An antibody Fv against the antitoxin RelB

The target is the bacterial addiction module antitoxin RelB: MGMRYVISLHHIVTTRDIPKLDAFWRHTIRDGIREKLASKPELYGKPLRNTLKGCWGLRVGDYRVIYKIETSSVRIIAVIHRSRGYGEVASRV

The starting antibody Fv is: VH: QVQLVQSGAEVKKPGASVKVSCKASGYTFTDYDINWVRQAPGQGLEWMGEILPEDFPPYYDEKFQGRVTMTRDTSISTAYMELSRLRSDDTAVYYCAREKVGDREYFDYWGQGTTVTVSS VL: DIQMTQSPSFLSASVGDRVTITCRASQSESEYSAWYQQKPEKAPKRLIYKLTTLQSGVPSRFSGSGSGTEFTLTISSLQPEDFATYYCQQPLGKTITFGQGTKLEIK

Here is the predicted structure of the unmutated complex.
Amino acid sequence: MGMRYVISLHHIVTTRDIPKLDAFWRHTIRDGIREKLASKPELYGKPLRNTLKGCWGLRVGDYRVIYKIETSSVRIIAVIHRSRGYGEVASRV
Amino acid sequence: QVQLVQSGAEVKKPGASVKVSCKASGYTFTDYDINWVRQAPGQGLEWMGEILPEDFPPYYDEKFQGRVTMTRDTSISTAYMELSRLRSDDTAVYYCAREKVGDREYFDYWGQGTTVTVSS
Amino acid sequence: DIQMTQSPSFLSASVGDRVTITCRASQSESEYSAWYQQKPEKAPKRLIYKLTTLQSGVPSRFSGSGSGTEFTLTISSLQPEDFATYYCQQPLGKTITFGQGTKLEIK
């Protein structure tokens, strides 16, 4: 695989979102980001609408990874359980 | 052949710090997490935390949060664990172990262990 | 409360015996469980992972089974080299938890 995006994480992802996860989901989500978003973020994720227009979402089990695609990087904005609304996420964009 | 070779035994006084190294060979270092597990004399295995091959933060068990720092240097295929403000109940054998990224198979290869003795 | 209990803590058995060691956890994660063997002054060795898969080089007398919150290690015919301490492992909450161990001694 030739092309690879640099992954960067919003500080709330590293200080709140990931540390809250059970170990299984922590690993599953990190693996999904590395395998899918660093390589083909437009293939594996779906564009979001409304207040999160311009962002993308990747589903990993009961969680969603919210991100923006930039020229050579993918910026991870949030990791949230699918049962939660997107209210807090917009402030991180 | 896969190997994890740890630094030698350490004797420390209470209040000091110790930094244990774990040098990997025989595999692609960045395909695996490094986990640290300790074992006090006569006791069971105690997971301390993990460090990933990329820019994700290490994750530490709550018991060690604030005293442990896990780092790695991919240029020399080496992981490190530093435990500060040592006390006598930190006396243990400290192991590094690898876990394949992407799998839930846990620790197929372990280092030989590093004995850390904390005494006055 | 998130807990894991390994039983028995000690087991005395003879060569040729069938032995069973059990772990019970407060969460149903047994499908991602592993078993380790540790001999004195040695690092643990992985025997079984993903509940039932034998590590390469591990004899077929070792087997793993279980479902839900309970999983077991079975040695079908105990050999002299099997006297060791055994640990279970699975994810439990935010951490990766080991059972407290089972010391298997010769009778």

The site is a mostly helical surface, where Phe24 and His27 lie among the basic residues Arg26, Arg30 and Arg34, with Leu9 joining from a strand. The heavy chain (HC) covers the arginines and His27, while the light chain (LC) sits around Ala23 and Phe24. Binder residues always carry HC or LC, and unprefixed residues are the target's. Numbering is sequential along each chain. All structures and binding effects here are computed, and none has been measured.

Round 1 changes LC glutamate 29 to arginine, and predicted binding is sharply up. In CDR-L1, the glutamate has no steady partner, whereas the arginine forms a salt bridge with Asp22 and lies against Phe24. Reversing the charge near an acid and covering an exposed ring probably both help. This becomes the reference.

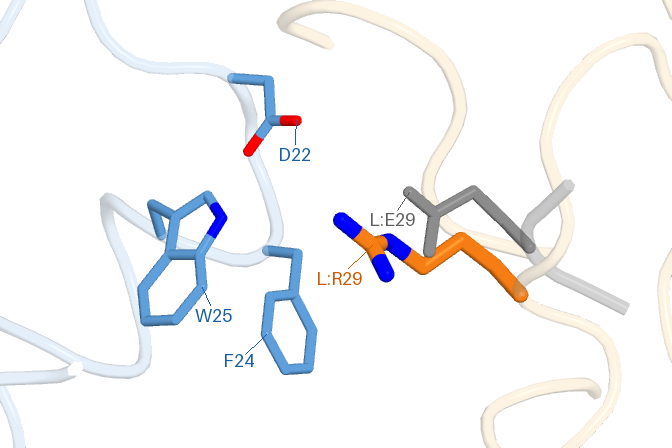
LC glutamate 29 (gray) to arginine (orange), with target Asp22, Phe24 and Trp25 in blue. These views use one predicted model apiece and draw its polar contacts as dashes; the description keeps to bonds found in a majority of the models.

In round 2, HC arginine 104 to glycine renders the modelled binder less sticky. This CDR-H3 arginine hydrogen-bonds to Thr28 and pairs with Asp31. Glycine does neither, which likely accounts for the loss in this setting, and the arginine stays.

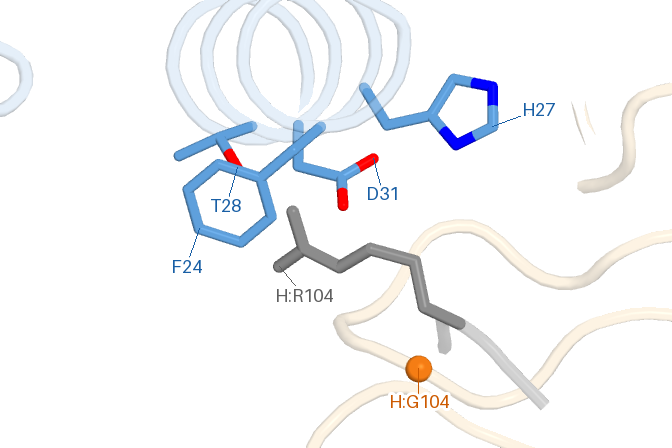
HC arginine 104 to glycine, with target Phe24, His27, Thr28 and Asp31.

Next to the reference, round 3's HC glycine 102 to serine variant is predicted to bind about equally well. The backbone hydrogen bond to Asp31 persists, and the serine adds one to Glu35. Such a bond may do little more than replace one to water. The glycine is retained.

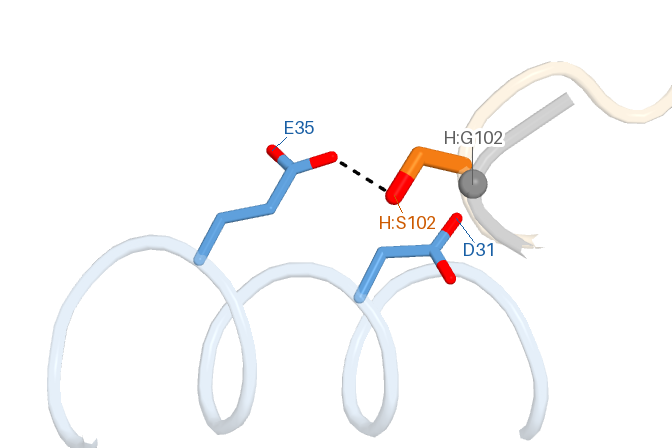
HC glycine 102 to serine, with target Asp31 and Glu35.

In round 4, the computed effect of HC valine 101 to threonine is neutral. These similarly shaped side chains both rest against Arg34. HC Glu54 stops packing there and HC Gly102 loses its bond to Asp31, at no evident cost. The reference stands.

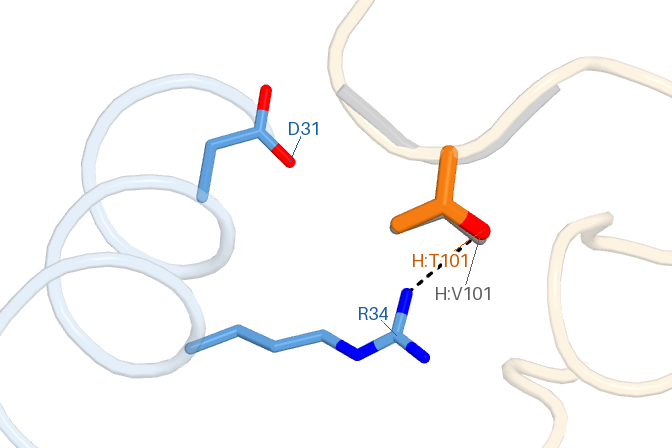
HC valine 101 to threonine, with target Asp31 and Arg34.

For round 5, consider HC aspartate 55 to proline, which is expected to improve binding. The aspartate in CDR-H2 only grazes Val6, Ile7 and Leu9, while proline settles onto Ile7 and Leu9. A nonpolar ring presumably suits this greasy strand better than a carboxylate, enough to outweigh the Arg34 contacts lost by HC Thr30 and HC Glu54. The proline is carried forward.

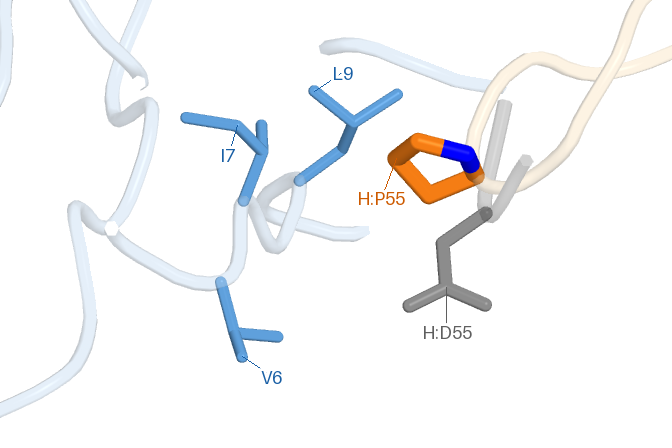
HC aspartate 55 to proline, with target Val6, Ile7 and Leu9.

Round 6 takes LC isoleucine 96 to leucine, and predicted binding is flat. Either isomer sits against His27, and HC Tyr59 slips off Pro19 without apparent consequence. The reference keeps isoleucine.

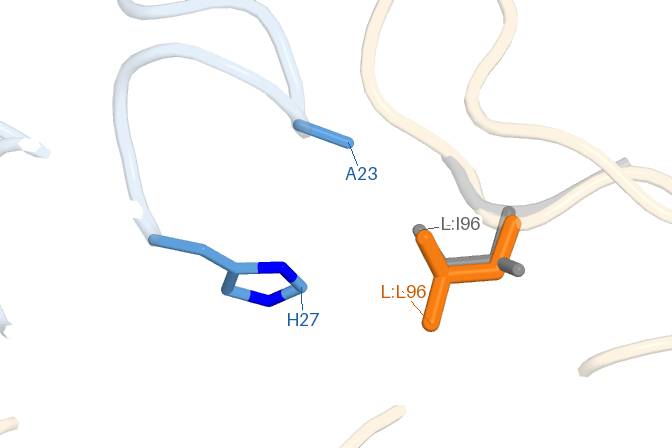
LC isoleucine 96 to leucine, with target Ala23 and His27.

In round 7, HC phenylalanine 56 to glutamate makes the binder far less sticky in the prediction. The ring nestles among Leu9, Arg30, Ile33 and Arg34. Glutamate still touches Arg30 and forms a salt bridge with Arg34, but abandons Leu9 and Ile33. A charge pair seems a poor trade for that hydrophobic burial, and the phenylalanine stays.

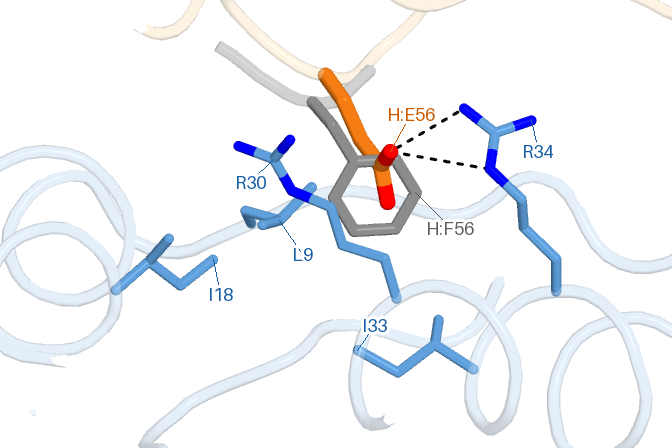
HC phenylalanine 56 to glutamate, with target Leu9, Ile18, Arg30, Ile33 and Arg34.

Round 8's LC threonine 95 to serine variant is modelled to bind about as well as the reference. Both residues merely brush Ala23, so the methyl group appears to contribute little. The substitution is set aside.

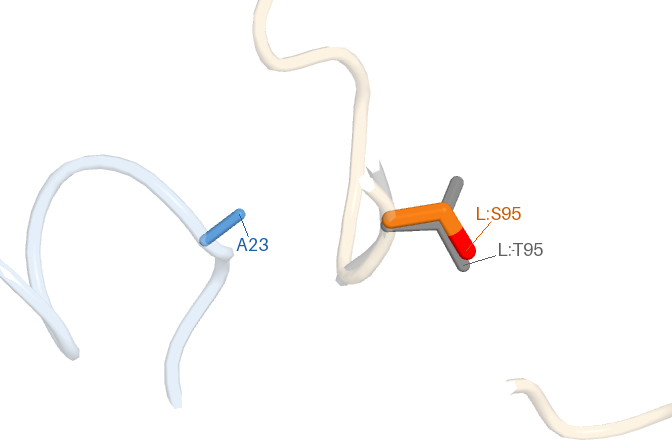
LC threonine 95 to serine, with target Ala23.

In round 9, the predicted effect of HC glutamate 105 to phenylalanine is positive. The glutamate makes no lasting contact, but the new ring lies against Phe24 and His27. HC Glu99 also gains a hydrogen bond to His27, while HC Arg104 gives up its salt bridge with Asp31. The added aromatic packing is the likeliest benefit, and this becomes the reference.

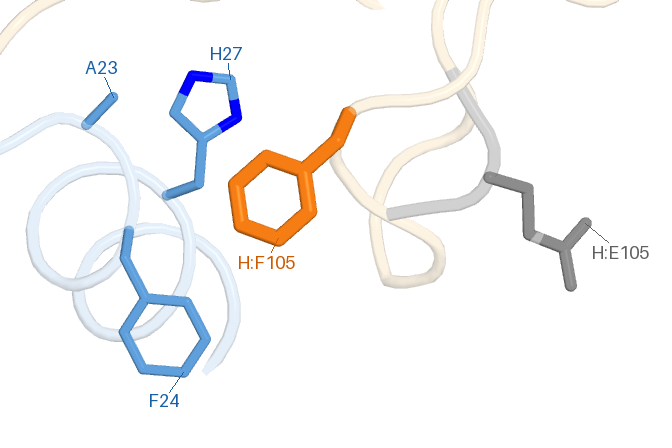
HC glutamate 105 to phenylalanine, the old binder laid onto the new pose, with target Ala23, Phe24 and His27.

Round 10 pairs HC tyrosine 59 to arginine with LC isoleucine 96 to leucine, a combination expected to worsen binding. The arginine touches Pro19 and Arg26 as the tyrosine does, the leucine loosens on His27, and Arg30 switches partners from HC Glu50 to HC Asp33. A positive charge beside Arg26 may be unwelcome, though the pair leaves the cause uncertain. Neither is kept.

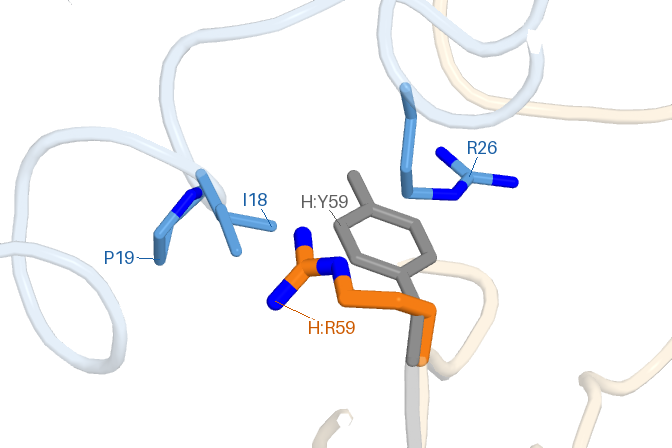
HC tyrosine 59 to arginine, with target Ile18, Pro19 and Arg26.

For round 11, LC lysine 94 to alanine, the prediction is essentially no change in binding. This CDR-L3 residue hydrogen-bonds to Arg26 through its backbone, which alanine does too, so the long side chain looks dispensable. The lysine remains.

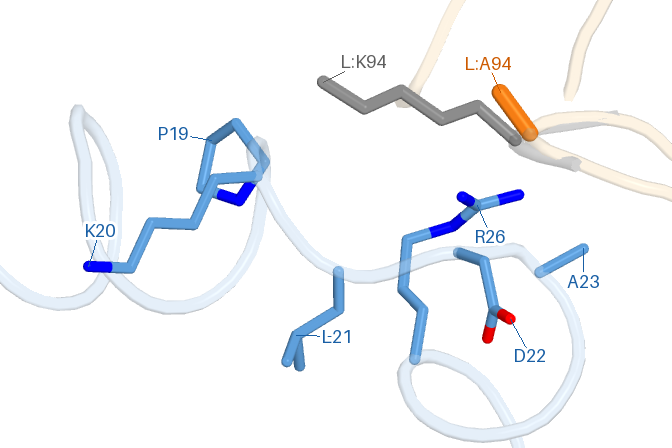
LC lysine 94 to alanine, with target Pro19 through Ala23 and Arg26.

Round 12 repeats HC arginine 104 to glycine, which now leaves the modelled binder about as sticky as the reference. Packing against His27 and Thr28 disappears, along with the Thr28 hydrogen bond. Unlike in round 2, there is no Asp31 salt bridge to lose, and HC Phe105 now covers His27, either of which could explain the tolerance. The reference is unchanged.

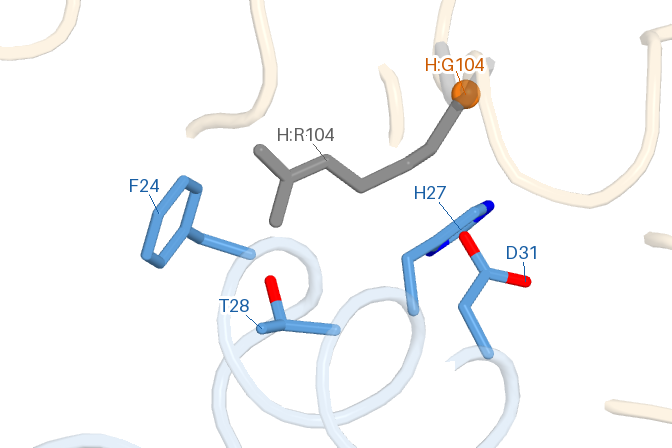
HC arginine 104 to glycine, with target Phe24, His27, Thr28 and Asp31.

Round 13 combines HC proline 57 to asparagine with LC arginine 29 to tyrosine, and is predicted to bind on a par with the reference. The asparagine has a lighter hold on Thr14 than the proline. The tyrosine loses the Asp22 salt bridge but stays on Phe24, suggesting that the charge pair is not essential. Neither is adopted.

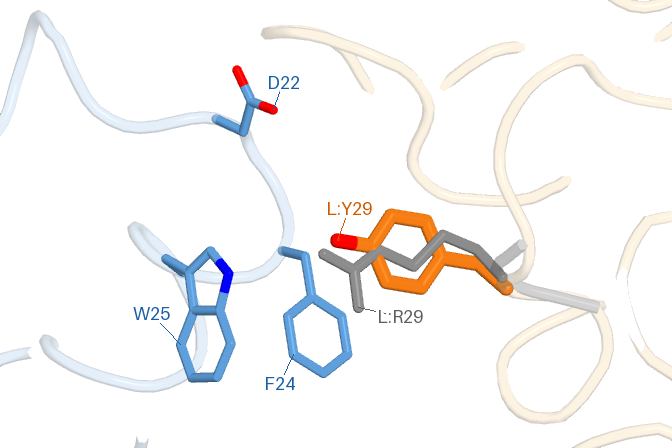
LC arginine 29 to tyrosine, with target Asp22, Phe24 and Trp25.

In round 14, HC phenylalanine 56 to glycine and HC tyrosine 59 to serine together have a negative computed effect. Glycine keeps only a glancing contact with Leu9 from the ring's whole patch. Serine hydrogen-bonds to Arg26 and stays against it, but leaves Pro19. Lost nonpolar packing would fit round 7, although the cost cannot be divided between the substitutions. Both aromatics stay.

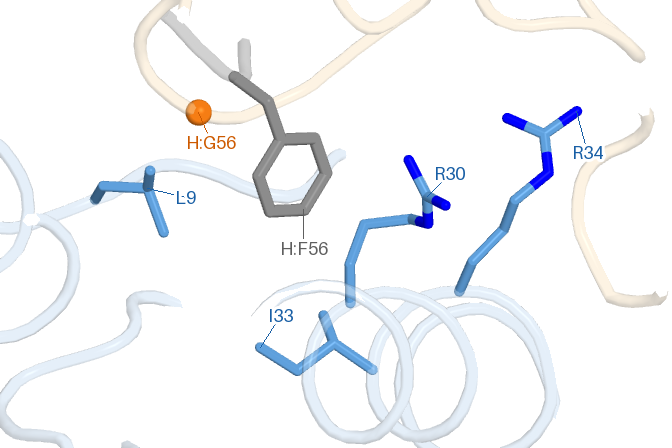
HC phenylalanine 56 to glycine, with target Leu9, Arg30, Ile33 and Arg34.

Round 15 returns to LC threonine 95 to serine, which is expected to leave binding much as it is. Contact with Ala23 is again marginal before and after, and the threonine is retained.

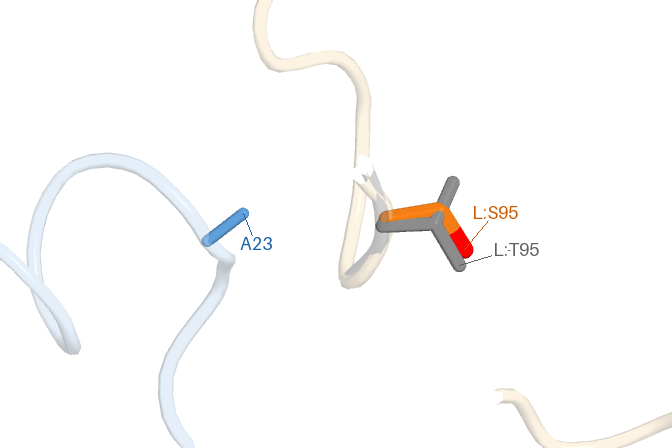
LC threonine 95 to serine, with target Ala23.

Round 16 changes LC arginine 29 to valine and LC isoleucine 96 to tryptophan, and predicted binding is down. Valine holds neither Asp22 nor Phe24. Tryptophan keeps the contact with His27, while HC Arg104 loses its bond to Thr28. The valine's short reach is a plausible cause, but the tryptophan's bulk could also matter. Both are dropped.

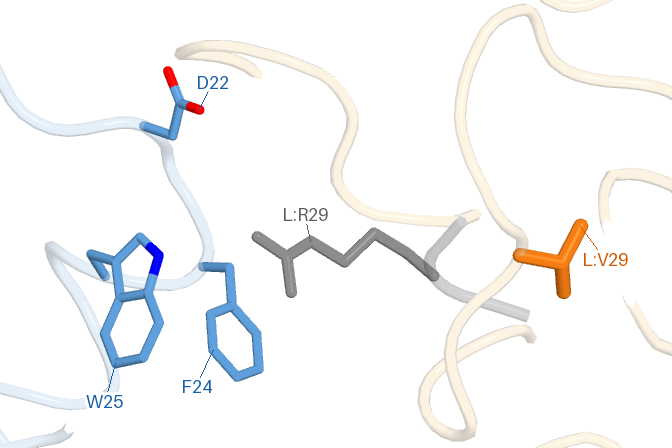
LC arginine 29 to valine, with target Asp22, Phe24 and Trp25.

In round 17, HC glutamate 99 to alanine with LC isoleucine 96 to leucine renders the modelled binder stickier. The local contacts do not explain this: alanine loses the hydrogen bond to His27, and leucine leaves His27 and just skims Ala23. Elsewhere, Arg30 trades HC Glu50 for HC Asp33, and Arg34 moves to HC Thr30 and HC Asp31. Removing a partly buried acid might help, since the leucine alone is neutral in round 6, but that is a different background and the alanine is never tested alone. Both are carried forward.

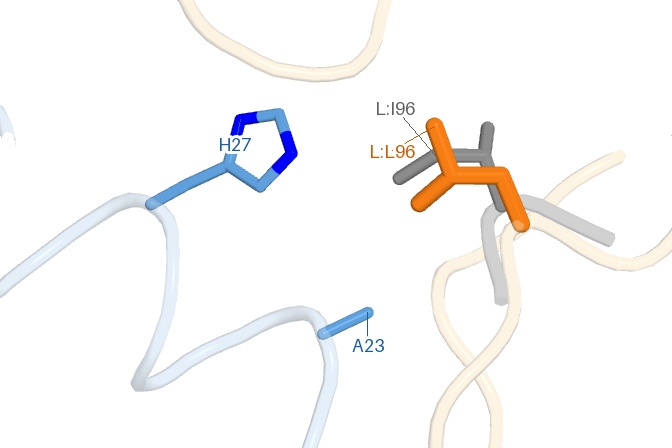
LC isoleucine 96 to leucine, with target Ala23 and His27.

This is the best design overall, carrying HC Pro55, HC Ala99, HC Phe105, LC Arg29 and LC Leu96. Its interface is confidently modelled, and it is predicted to bind far better than the start.

Its sequence is: VH: QVQLVQSGAEVKKPGASVKVSCKASGYTFTDYDINWVRQAPGQGLEWMGEILPEPFPPYYDEKFQGRVTMTRDTSISTAYMELSRLRSDDTAVYYCARAKVGDRFYFDYWGQGTTVTVSS VL: DIQMTQSPSFLSASVGDRVTITCRASQSRSEYSAWYQQKPEKAPKRLIYKLTTLQSGVPSRFSGSGSGTEFTLTISSLQPEDFATYYCQQPLGKTLTFGQGTKLEIK

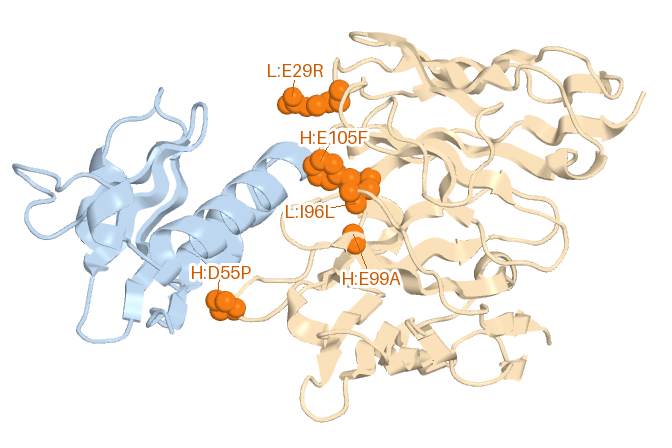
The final complex, with the target pale blue, the binder pale orange and side chains that differ from the start as orange spheres.

Against RelB, the predictions favor covering two nonpolar patches. At Ile7, Leu9 and Ile33, they prefer proline to aspartate at HC 55 and a large hydrophobic ring at HC 56. At Phe24 and His27, they favor an aromatic at HC 105 and a side chain at LC 29 long enough to reach Phe24, such as arginine or tyrosine. In the final model, LC Arg29 keeps only that packing, while LC Gln27 hydrogen-bonds to Asp22.

Around these patches, the favored design meets Arg34, Arg30 and Arg26 with acids at HC 31, HC 33 and HC 50, respectively. It keeps HC Tyr59 against Pro19 and Arg26, makes backbone hydrogen bonds from HC 102, LC 93 and LC 94, and takes HC Ala99 and LC Leu96 as a pair. The substitutions tried at HC 101, HC 102, LC 94 and LC 95 matter little, and the value of HC Arg104 depends on its surroundings. The predictions argue against acids facing the nonpolar patches, at HC 55, HC 56, HC 105 or LC 29, and more tentatively against short side chains at HC 56 or LC 29 and a positive charge at HC 59.